Designing a nanobody against an Actinomycetes monooxygenase

Target monooxygenase: MTVTVLMDIPLRADTADVDAAFLHDLPATAGFPGNELTEVLSDESRPGTLTLLTRWASGAAYDEYVAWRRTPEGATRLPDIAAGPPSVRRFSSRLSFDET

Starting nanobody, numbered sequentially along the chain: QVQLVESGGGLVQAGGSLRLSCAASGSLDSKYVMGWYRQAPGKQRELVAAINTNGRAIYADSVKGRFTLSRDNAKNTVYLQMNSLKPEDTAVYYCNVSSRKQYWGQGTQVTVSS

Folding the sequences together gives this model.
Amino acid sequence: MTVTVLMDIPLRADTADVDAAFLHDLPATAGFPGNELTEVLSDESRPGTLTLLTRWASGAAYDEYVAWRRTPEGATRLPDIAAGPPSVRRFSSRLSFDET
Amino acid sequence: QVQLVESGGGLVQAGGSLRLSCAASGSLDSKYVMGWYRQAPGKQRELVAAINTNGRAIYADSVKGRFTLSRDNAKNTVYLQMNSLKPEDTAVYYCNVSSRKQYWGQGTQVTVSS
């Protein structure tokens, strides 16, 4: 079943290259097997935080993506922009109206 | 195991246009992102434009409205139409296929003279 993942990224106050880091990293995320959606969101309740929304065809697909990001080939520029450790929430679809 | 064939670079005057193409062949995953990165001397390589298999494209802010990325899924080919070229667009342009692995073309020089 599909899995949705929200990653909240607290931003450093002095970072000028936030979009550049995402543009460097996220094509690989969006092209990873099983990825259905990749979107960076501005959290309007927390102006210093961005949320990366991804959707995956299965939990196994997301697990493979996470494992790949832990290899040297999968390293990101996230440490360059994050003020601290990102927080991750993982959701299974319970009810959906727009996808049959 | 993926091969990329790039074409379309060259020298052009400011305000001119070029069209880059990149054809991918080999063992492609069912889901991948194709696009173009560029690198000017002394700068980091930066994303120019990328498009997924569903046809959704994203663009760097510096090229929005001037560059258009399109794809032919049957040929696994992307086209970058570059209009209103500026001297700051001068760079080596690299085709990229991104999935579990990333694949890069050899690069094609684009030079915009004023």
């Amino acid at each position: 079943m599909t899995v949705t993942v929200l990653m909240d990224i607290p931003l450093r106050a002095d970072t000028a290259d936030v979009d550049a880091a995402f543009l460097h990293d996220l094509p690989a995320t969006a092209g990873f097997p099983g990825n259905e959606l990749t979107e960076v969101l501005s959290d309007e309740s927390r102006p210093g935080t961005l949320t990366l929304l991804t959707r995956w065809a299965s939990g196994a697909a997301y697990d493979e993506y996470v494992a790949w990001r832990r290899t040297p080939e999968g390293a990101t520029r996230l440490p360059d922009i994050a003020a601290g450790p990102p927080s991750v929430r993982r959701f299974s679809s319970r009810l959906s109206f727009d996808e049959t | 195991q993926v091969q990329l064939v790039e074409s379309g670079g060259g020298l052009v005057q400011a305000g001119g246009s070029l069209r880059l193409s990149c054809a991918a062949s080999g063992s492609l995953d069912s889901k991948y992102v194709m696009g173009w990165y560029r690198q000017a001397p002394g700068k980091q390589r930066e994303l120019v434009a990328a498009i997924n298999t569903n046809g959704r494209a994203i663009y760097a802010d510096s090229v929005k409205g001037r560059f258009t990325l399109s794809r032919d899924n049957a040929k696994n080919t992307v086209y970058l139409q570059m209009n209103s070229l500026k001297p700051e667009d001068t760079a080596v342009y690299y085709c990229n296929v991104s999935s579990r692995k990333q694949y890069w073309g050899q690069g094609t020089q684009v030079t915009v003279s004023s």

All structures and outcomes here are computed predictions rather than measurements.

Q: True or false: compared with the starting design, Tyr32Lys/Ser99Tyr changes predicted binding very little.

A: False; it deteriorates. The binder's Tyr32 in CDR1 grazes target Gly31, and its Ser99 in CDR3 brushes target Ala28, Gly31 and Phe32. The variant cannot be placed reliably, and such light contacts do not reveal which swap is responsible. The starting design remains the baseline.

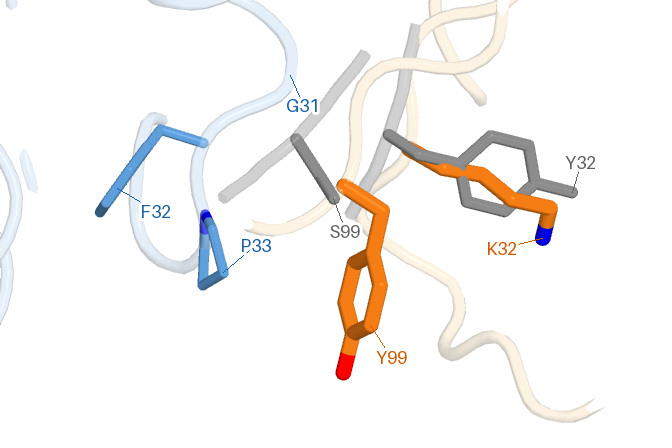
Ser99Tyr/Tyr32Lys overlaid on the earlier pose near target Gly31, Phe32 and Pro33, with old side chains gray, new ones orange and target residues blue. Only one of the repeated predictions is pictured each time, with dashes for its possible hydrogen bonds; the text follows the consensus of the predictions, so the two can differ.

Q: Does Asp29Ser/Ser98Val reduce the binder's predicted hold on the target?

A: Yes, the hold is reduced. Binder Asp29 in CDR1 skims target Pro33, while Ser98 in CDR3 skims target Pro27, Ala28 and Gly31. Removing a charge and a hydroxyl leaves the pose uncertain, for reasons these contacts do not explain.

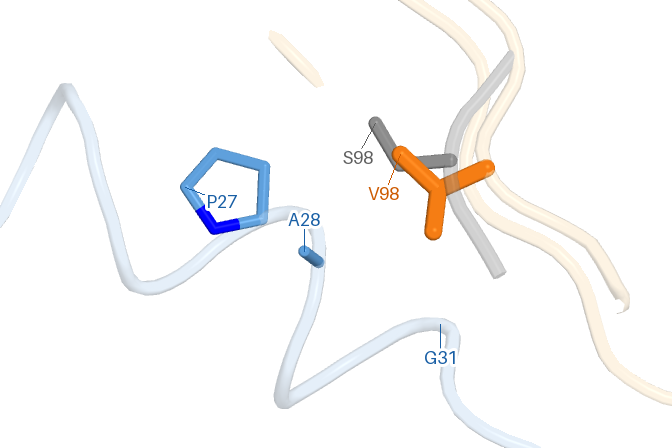
Ser98Val overlaid on the earlier pose near target Pro27, Ala28 and Gly31.

Q: What does Tyr32Phe/Arg100Tyr do to the modelled strength of the complex?

A: It weakens it. Binder Arg100 in CDR3 rests against target Phe32 and makes a backbone hydrogen bond to Trp68. The variant has no dependable pose. Losing arginine's reach and charge may matter, though Tyr32 loses its hydroxyl at the same time.

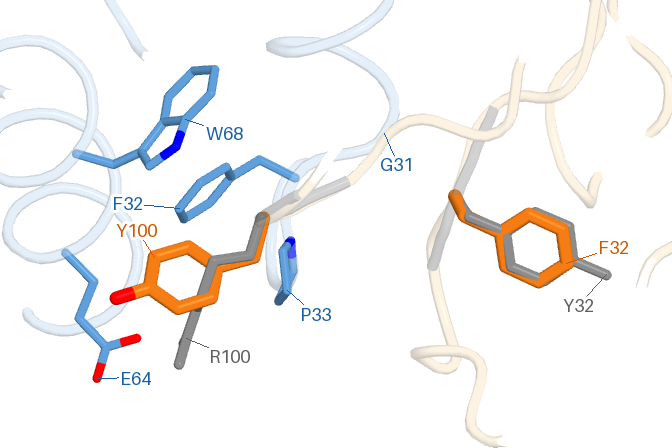
Arg100Tyr/Tyr32Phe overlaid on the earlier pose near target Gly31, Phe32, Glu64 and Trp68.

Q: Is Asn54Lys/Ser99Thr neutral for predicted binding?

A: No, it is beneficial, and becomes the baseline. Binder position 54 in CDR2 makes no consistent contact before or after, and Thr99 adds only a light touch on target Pro33. The clearer gains are in the framework: Tyr37 packs against target His24 and hydrogen-bonds to its backbone, and Gln44 meets target Arg77. The swaps may help the whole binder settle, but neither can be credited alone.

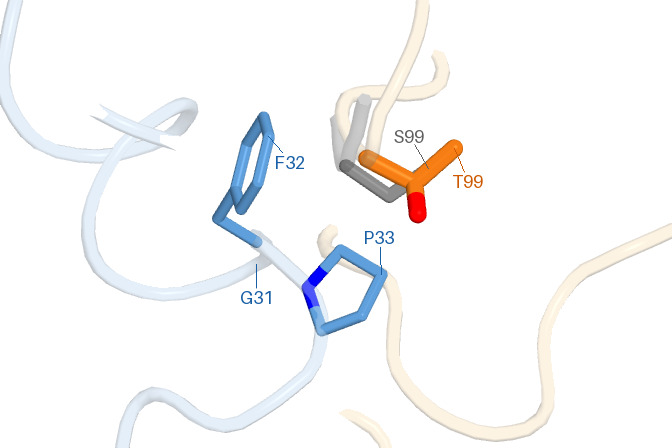
Ser99Thr beside target Gly31, Phe32 and Pro33.

Q: What verdict would you give Asp29Ser/Ile58Met?

A: Very unfavourable; predicted binding drops sharply. Binder Ile58 in CDR2 makes a hydrophobic contact with target Leu23, and the variant finds no reliable placement. Flexible methionine may fit less well than branched isoleucine, but Asp29Ser, at the edge of target Pro33, has now featured in two setbacks.

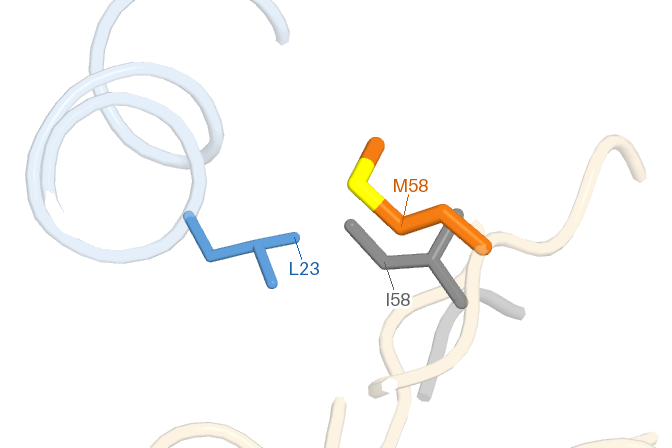
Ile58Met beside target Leu23.

Q: Should I prioritize Ala50Leu/Thr99Leu when choosing binders to make?

A: No; predicted binding falls steeply. Binder Ala50 in CDR2 sits against target Pro27, and Thr99 lies lightly along target Ala28 and Gly31 to Pro33. With two larger leucines the pose becomes uncertain, suggesting that at least one site lacks room.

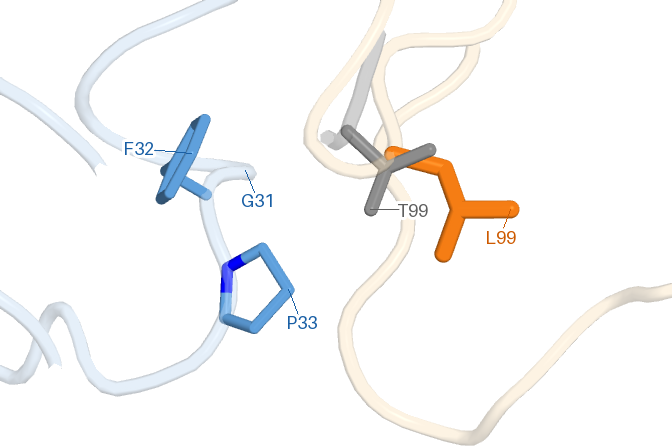
Thr99Leu overlaid on the earlier pose near target Gly31, Phe32 and Pro33.

Q: True or false: Lys31Asn changes predicted binding very little.

A: False; it improves greatly, giving a new baseline. Binder Lys31 in CDR1 packs against target Gly31 and hydrogen-bonds to the Asn35 backbone. Asn31 keeps both and adds bonds to the backbones of target Ala30, Gly31 and Phe32, where a helix runs into a loop. A short amide can both donate and accept hydrogen bonds, which probably suits this exposed backbone. Binder Ile58 also gains contact with target Leu26.

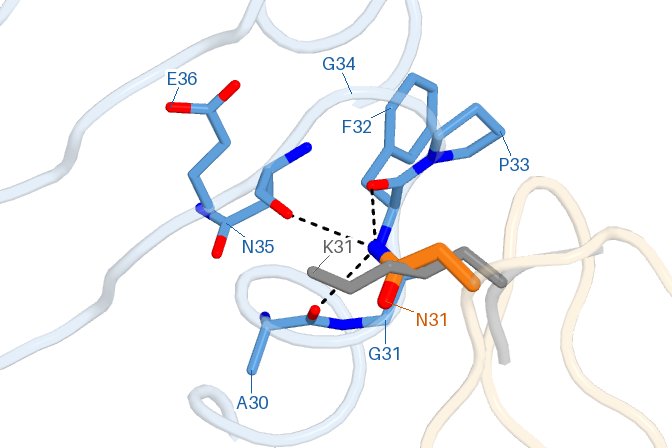
Lys31Asn beside the target stretch from Ala30 to Glu36.

Q: Does Asn31Ser/Thr99Asp loosen the predicted hold?

A: Yes, considerably, and no trustworthy pose emerges. Serine is probably too short to reproduce the bonding network of binder Asn31. Binder Thr99, which in this baseline hydrogen-bonds to the backbone of target Gly31, becomes an acid that backbone oxygens could repel.

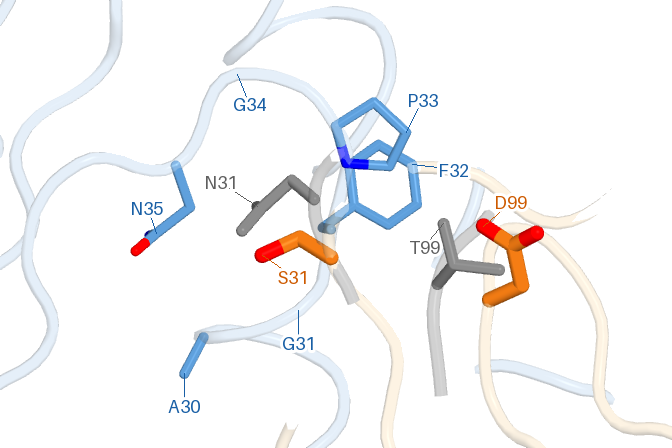
Asn31Ser/Thr99Asp beside target Ala30 to Asn35.

Q: What does Asn31Tyr/Val33Trp do to the complex?

A: It is predicted to weaken it severely. Binder Val33 in CDR1 fits against target Pro27, Ala30 and Gly31, next to the bonds made by Asn31. Two large rings probably crowd this close approach to the helix, and the model cannot settle on a pose.

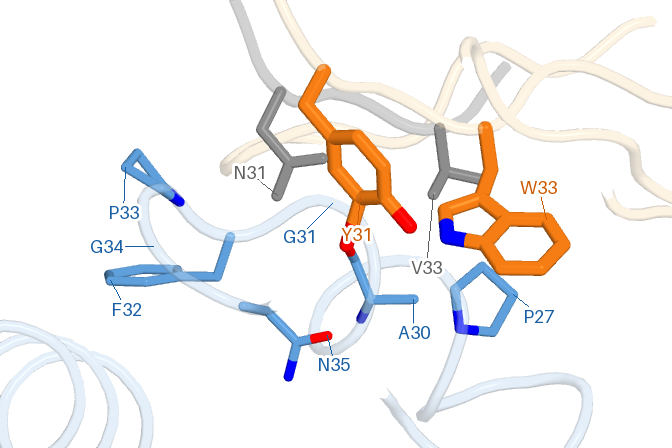
Asn31Tyr/Val33Trp beside target Pro27 and Ala30 to Asn35.

Q: Is Arg100Leu a neutral change?

A: No, it is detrimental to predicted binding. In the baseline, binder Arg100 lies against target Phe32 and Pro33, forms a salt bridge with Glu64 and makes a backbone bond to Trp68. Leucine preserves the packing but loses both polar links, so hydrophobic contact alone seems insufficient here.

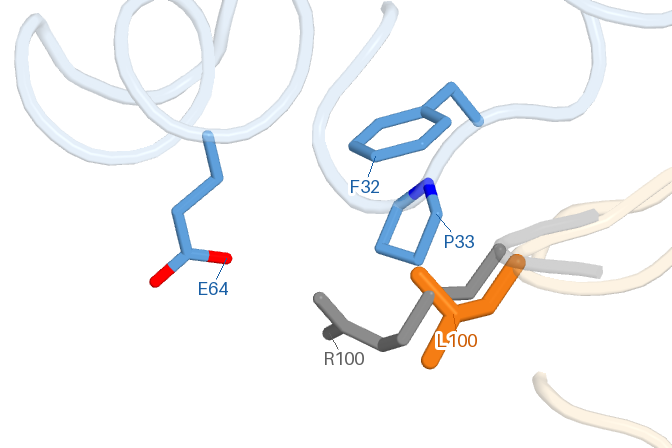
Arg100Leu beside target Phe32, Pro33 and Glu64.

Q: How would you judge Asn31Thr/Tyr32Ile?

A: Strongly unfavourable; computed binding goes down and the placement is unreliable. Threonine lacks the amide with which binder Asn31 bonds to the target backbone. That is a plausible cause, although replacing binder Tyr32 beside target Gly31 with branched isoleucine could also reshape CDR1.

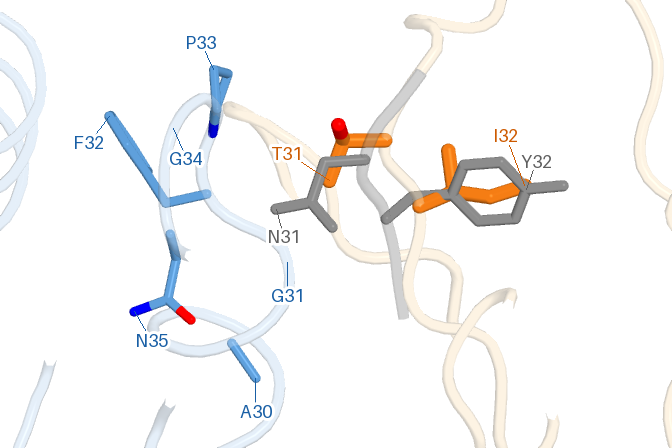
Asn31Thr/Tyr32Ile overlaid on the earlier pose near target Ala30 to Asn35.

Q: Should Lys54Tyr be a priority?

A: No; predicted binding falls. Binder Lys54 now just reaches target Glu36, whereas tyrosine makes no lasting contact. A positive charge near that acid may help, though the contact is too faint to be sure.

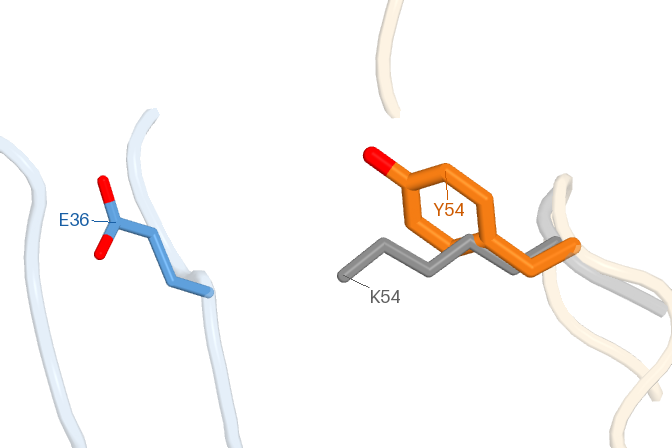
Lys54Tyr near target Glu36.

Q: True or false: Asn31Lys/Ser98Phe leaves predicted binding much as it is.

A: False; it deteriorates badly. Binder Lys31 bonds to the backbones of target Ala30 and Asn35 but misses those of Gly31 and Phe32. Binder Phe98 trades serine's contact with target Pro27 for Ala28, Gly31, Phe32 and Trp68, and binder Ala50 meets Pro27, but the salt bridge from Arg100 to target Glu64 disappears. The added packing apparently cannot repay the lost polar bonds.

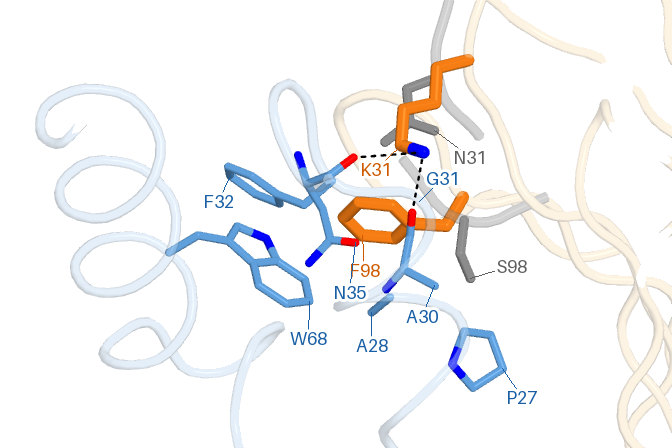
Asn31Lys/Ser98Phe among target Pro27, Ala30, Gly31, Phe32, Asn35 and Trp68.

Q: Does Ser98Val/Arg100Trp reduce the modelled hold?

A: Yes, by a wide margin, leaving no convincing pose. Tryptophan cannot replace the salt bridge between binder Arg100 and target Glu64, and valine may crowd target Pro27 where binder Ser98 fits. Either could contribute.

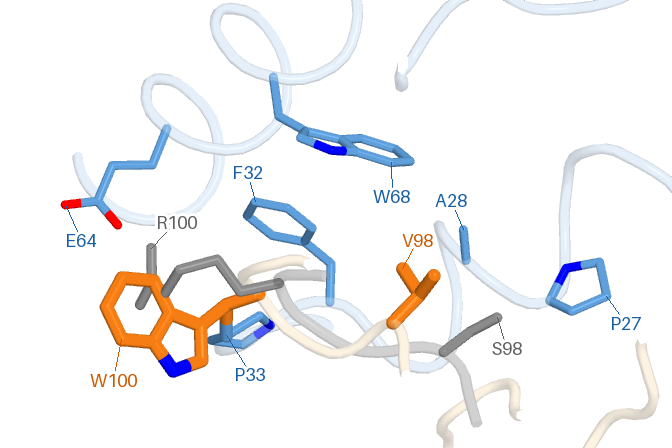
Arg100Trp/Ser98Val near target Pro27, Phe32, Glu64 and Trp68.

Q: What does Ile58Phe/Ser98Thr do to the predicted strength of the complex?

A: It weakens it greatly. Binder Ile58 packs against target Leu23 and Leu26, but Phe58 only grazes Thr38. Binder Thr98 keeps target Pro27 and adds Ala28, yet the framework loses its contacts with target His24 and Arg77. This suggests that the binder shifts, perhaps because the ring fits the leucine patch poorly.

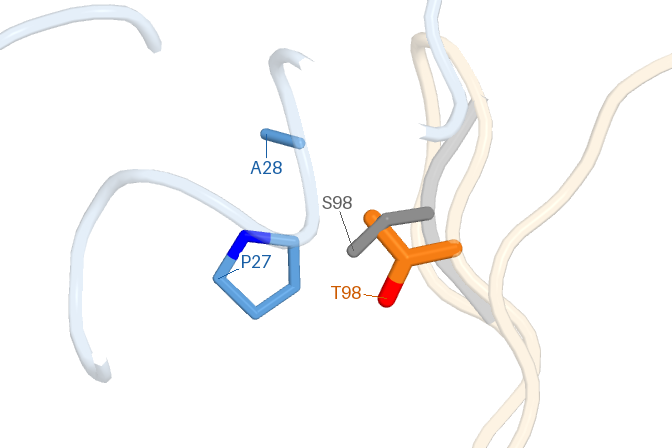
Ser98Thr beside target Pro27 and Ala28.

Q: Is Asn31Asp neutral as far as predicted binding goes?

A: No, it is highly detrimental. Binder Asp31 loses all of asparagine's backbone bonds and merely brushes target Gly31, while binder Ile58 leaves both target leucines. Aspartate has nearly the same shape but is negative and cannot donate hydrogen bonds, which suggests that this site needs a donor for its backbone oxygens.

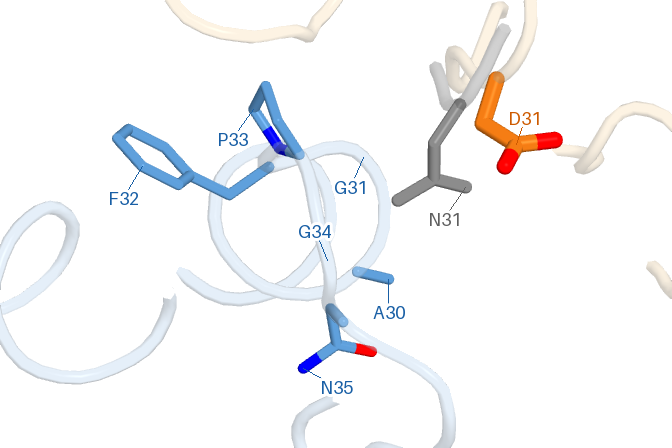
Asn31Asp beside target Ala30 to Asn35.

Q: What is your verdict on Val33Ser/Tyr59Glu?

A: Favourable; predicted binding goes up, and both swaps are kept. Where binder Val33 only packed, Ser33 hydrogen-bonds to the backbones of target Pro27 and Gly31 while staying against Pro27. Position 59 in CDR2 grazes target Leu23 either way. Binder Ala50 and Ile58 gain contact with target Pro27, Ser98 moves from Pro27 to Ala28, and Asn31 gives up its bond to target Asn35. The new hydroxyl is the likelier explanation, though it is not tested alone.

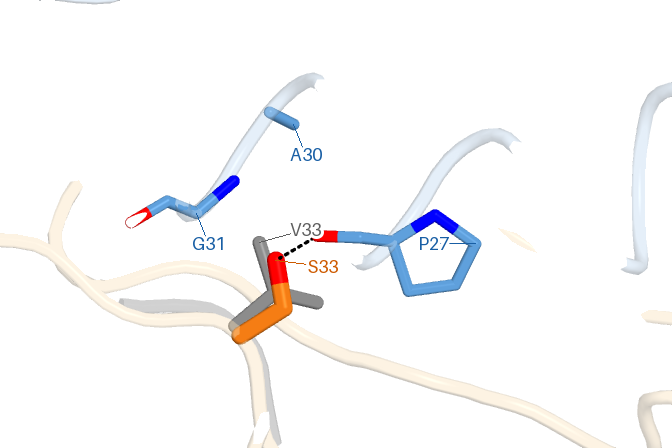
Val33Ser beside target Pro27, Ala30 and Gly31.

The best design carries Lys31Asn/Val33Ser/Asn54Lys/Tyr59Glu/Ser99Thr. It has a confidently modelled interface and is predicted to bind far better than the start.

Final nanobody: QVQLVESGGGLVQAGGSLRLSCAASGSLDSNYSMGWYRQAPGKQRELVAAINTKGRAIEADSVKGRFTLSRDNAKNTVYLQMNSLKPEDTAVYYCNVSTRKQYWGQGTQVTVSS

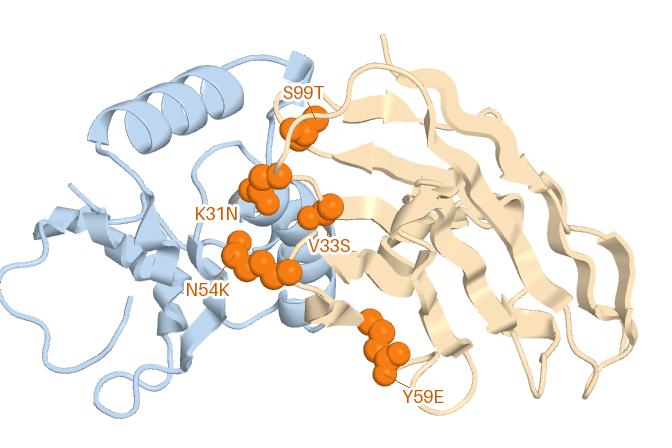
The final complex, with the target pale blue, the binder pale orange and side chains that differ from the start shown as orange spheres.

Against this target, the predictions favor compact hydrogen-bond donors facing the backbone from Pro27 to Phe32. Asparagine at binder position 31 has the strongest support, with serine at 33 a likely partner. Positive charge is favored at binder position 100, where arginine reaches target Glu64 across Phe32 and Pro33, and more tentatively at 54, near target Glu36.

Around these, the modelled interface uses binder Leu47, Ala50 and Ile58 to cover target Leu23 and Pro27. Binder Tyr37 meets target His24, Gln44 and Arg45 meet Arg77, and Gln102 meets Trp68 and Glu73. The predictions argue against an acid at binder position 31 or losing the charge at 100. They also discourage extra bulk at 31, 33, 50, 58, 98 and 99 beyond that of the final residues, although that evidence comes mostly from paired swaps.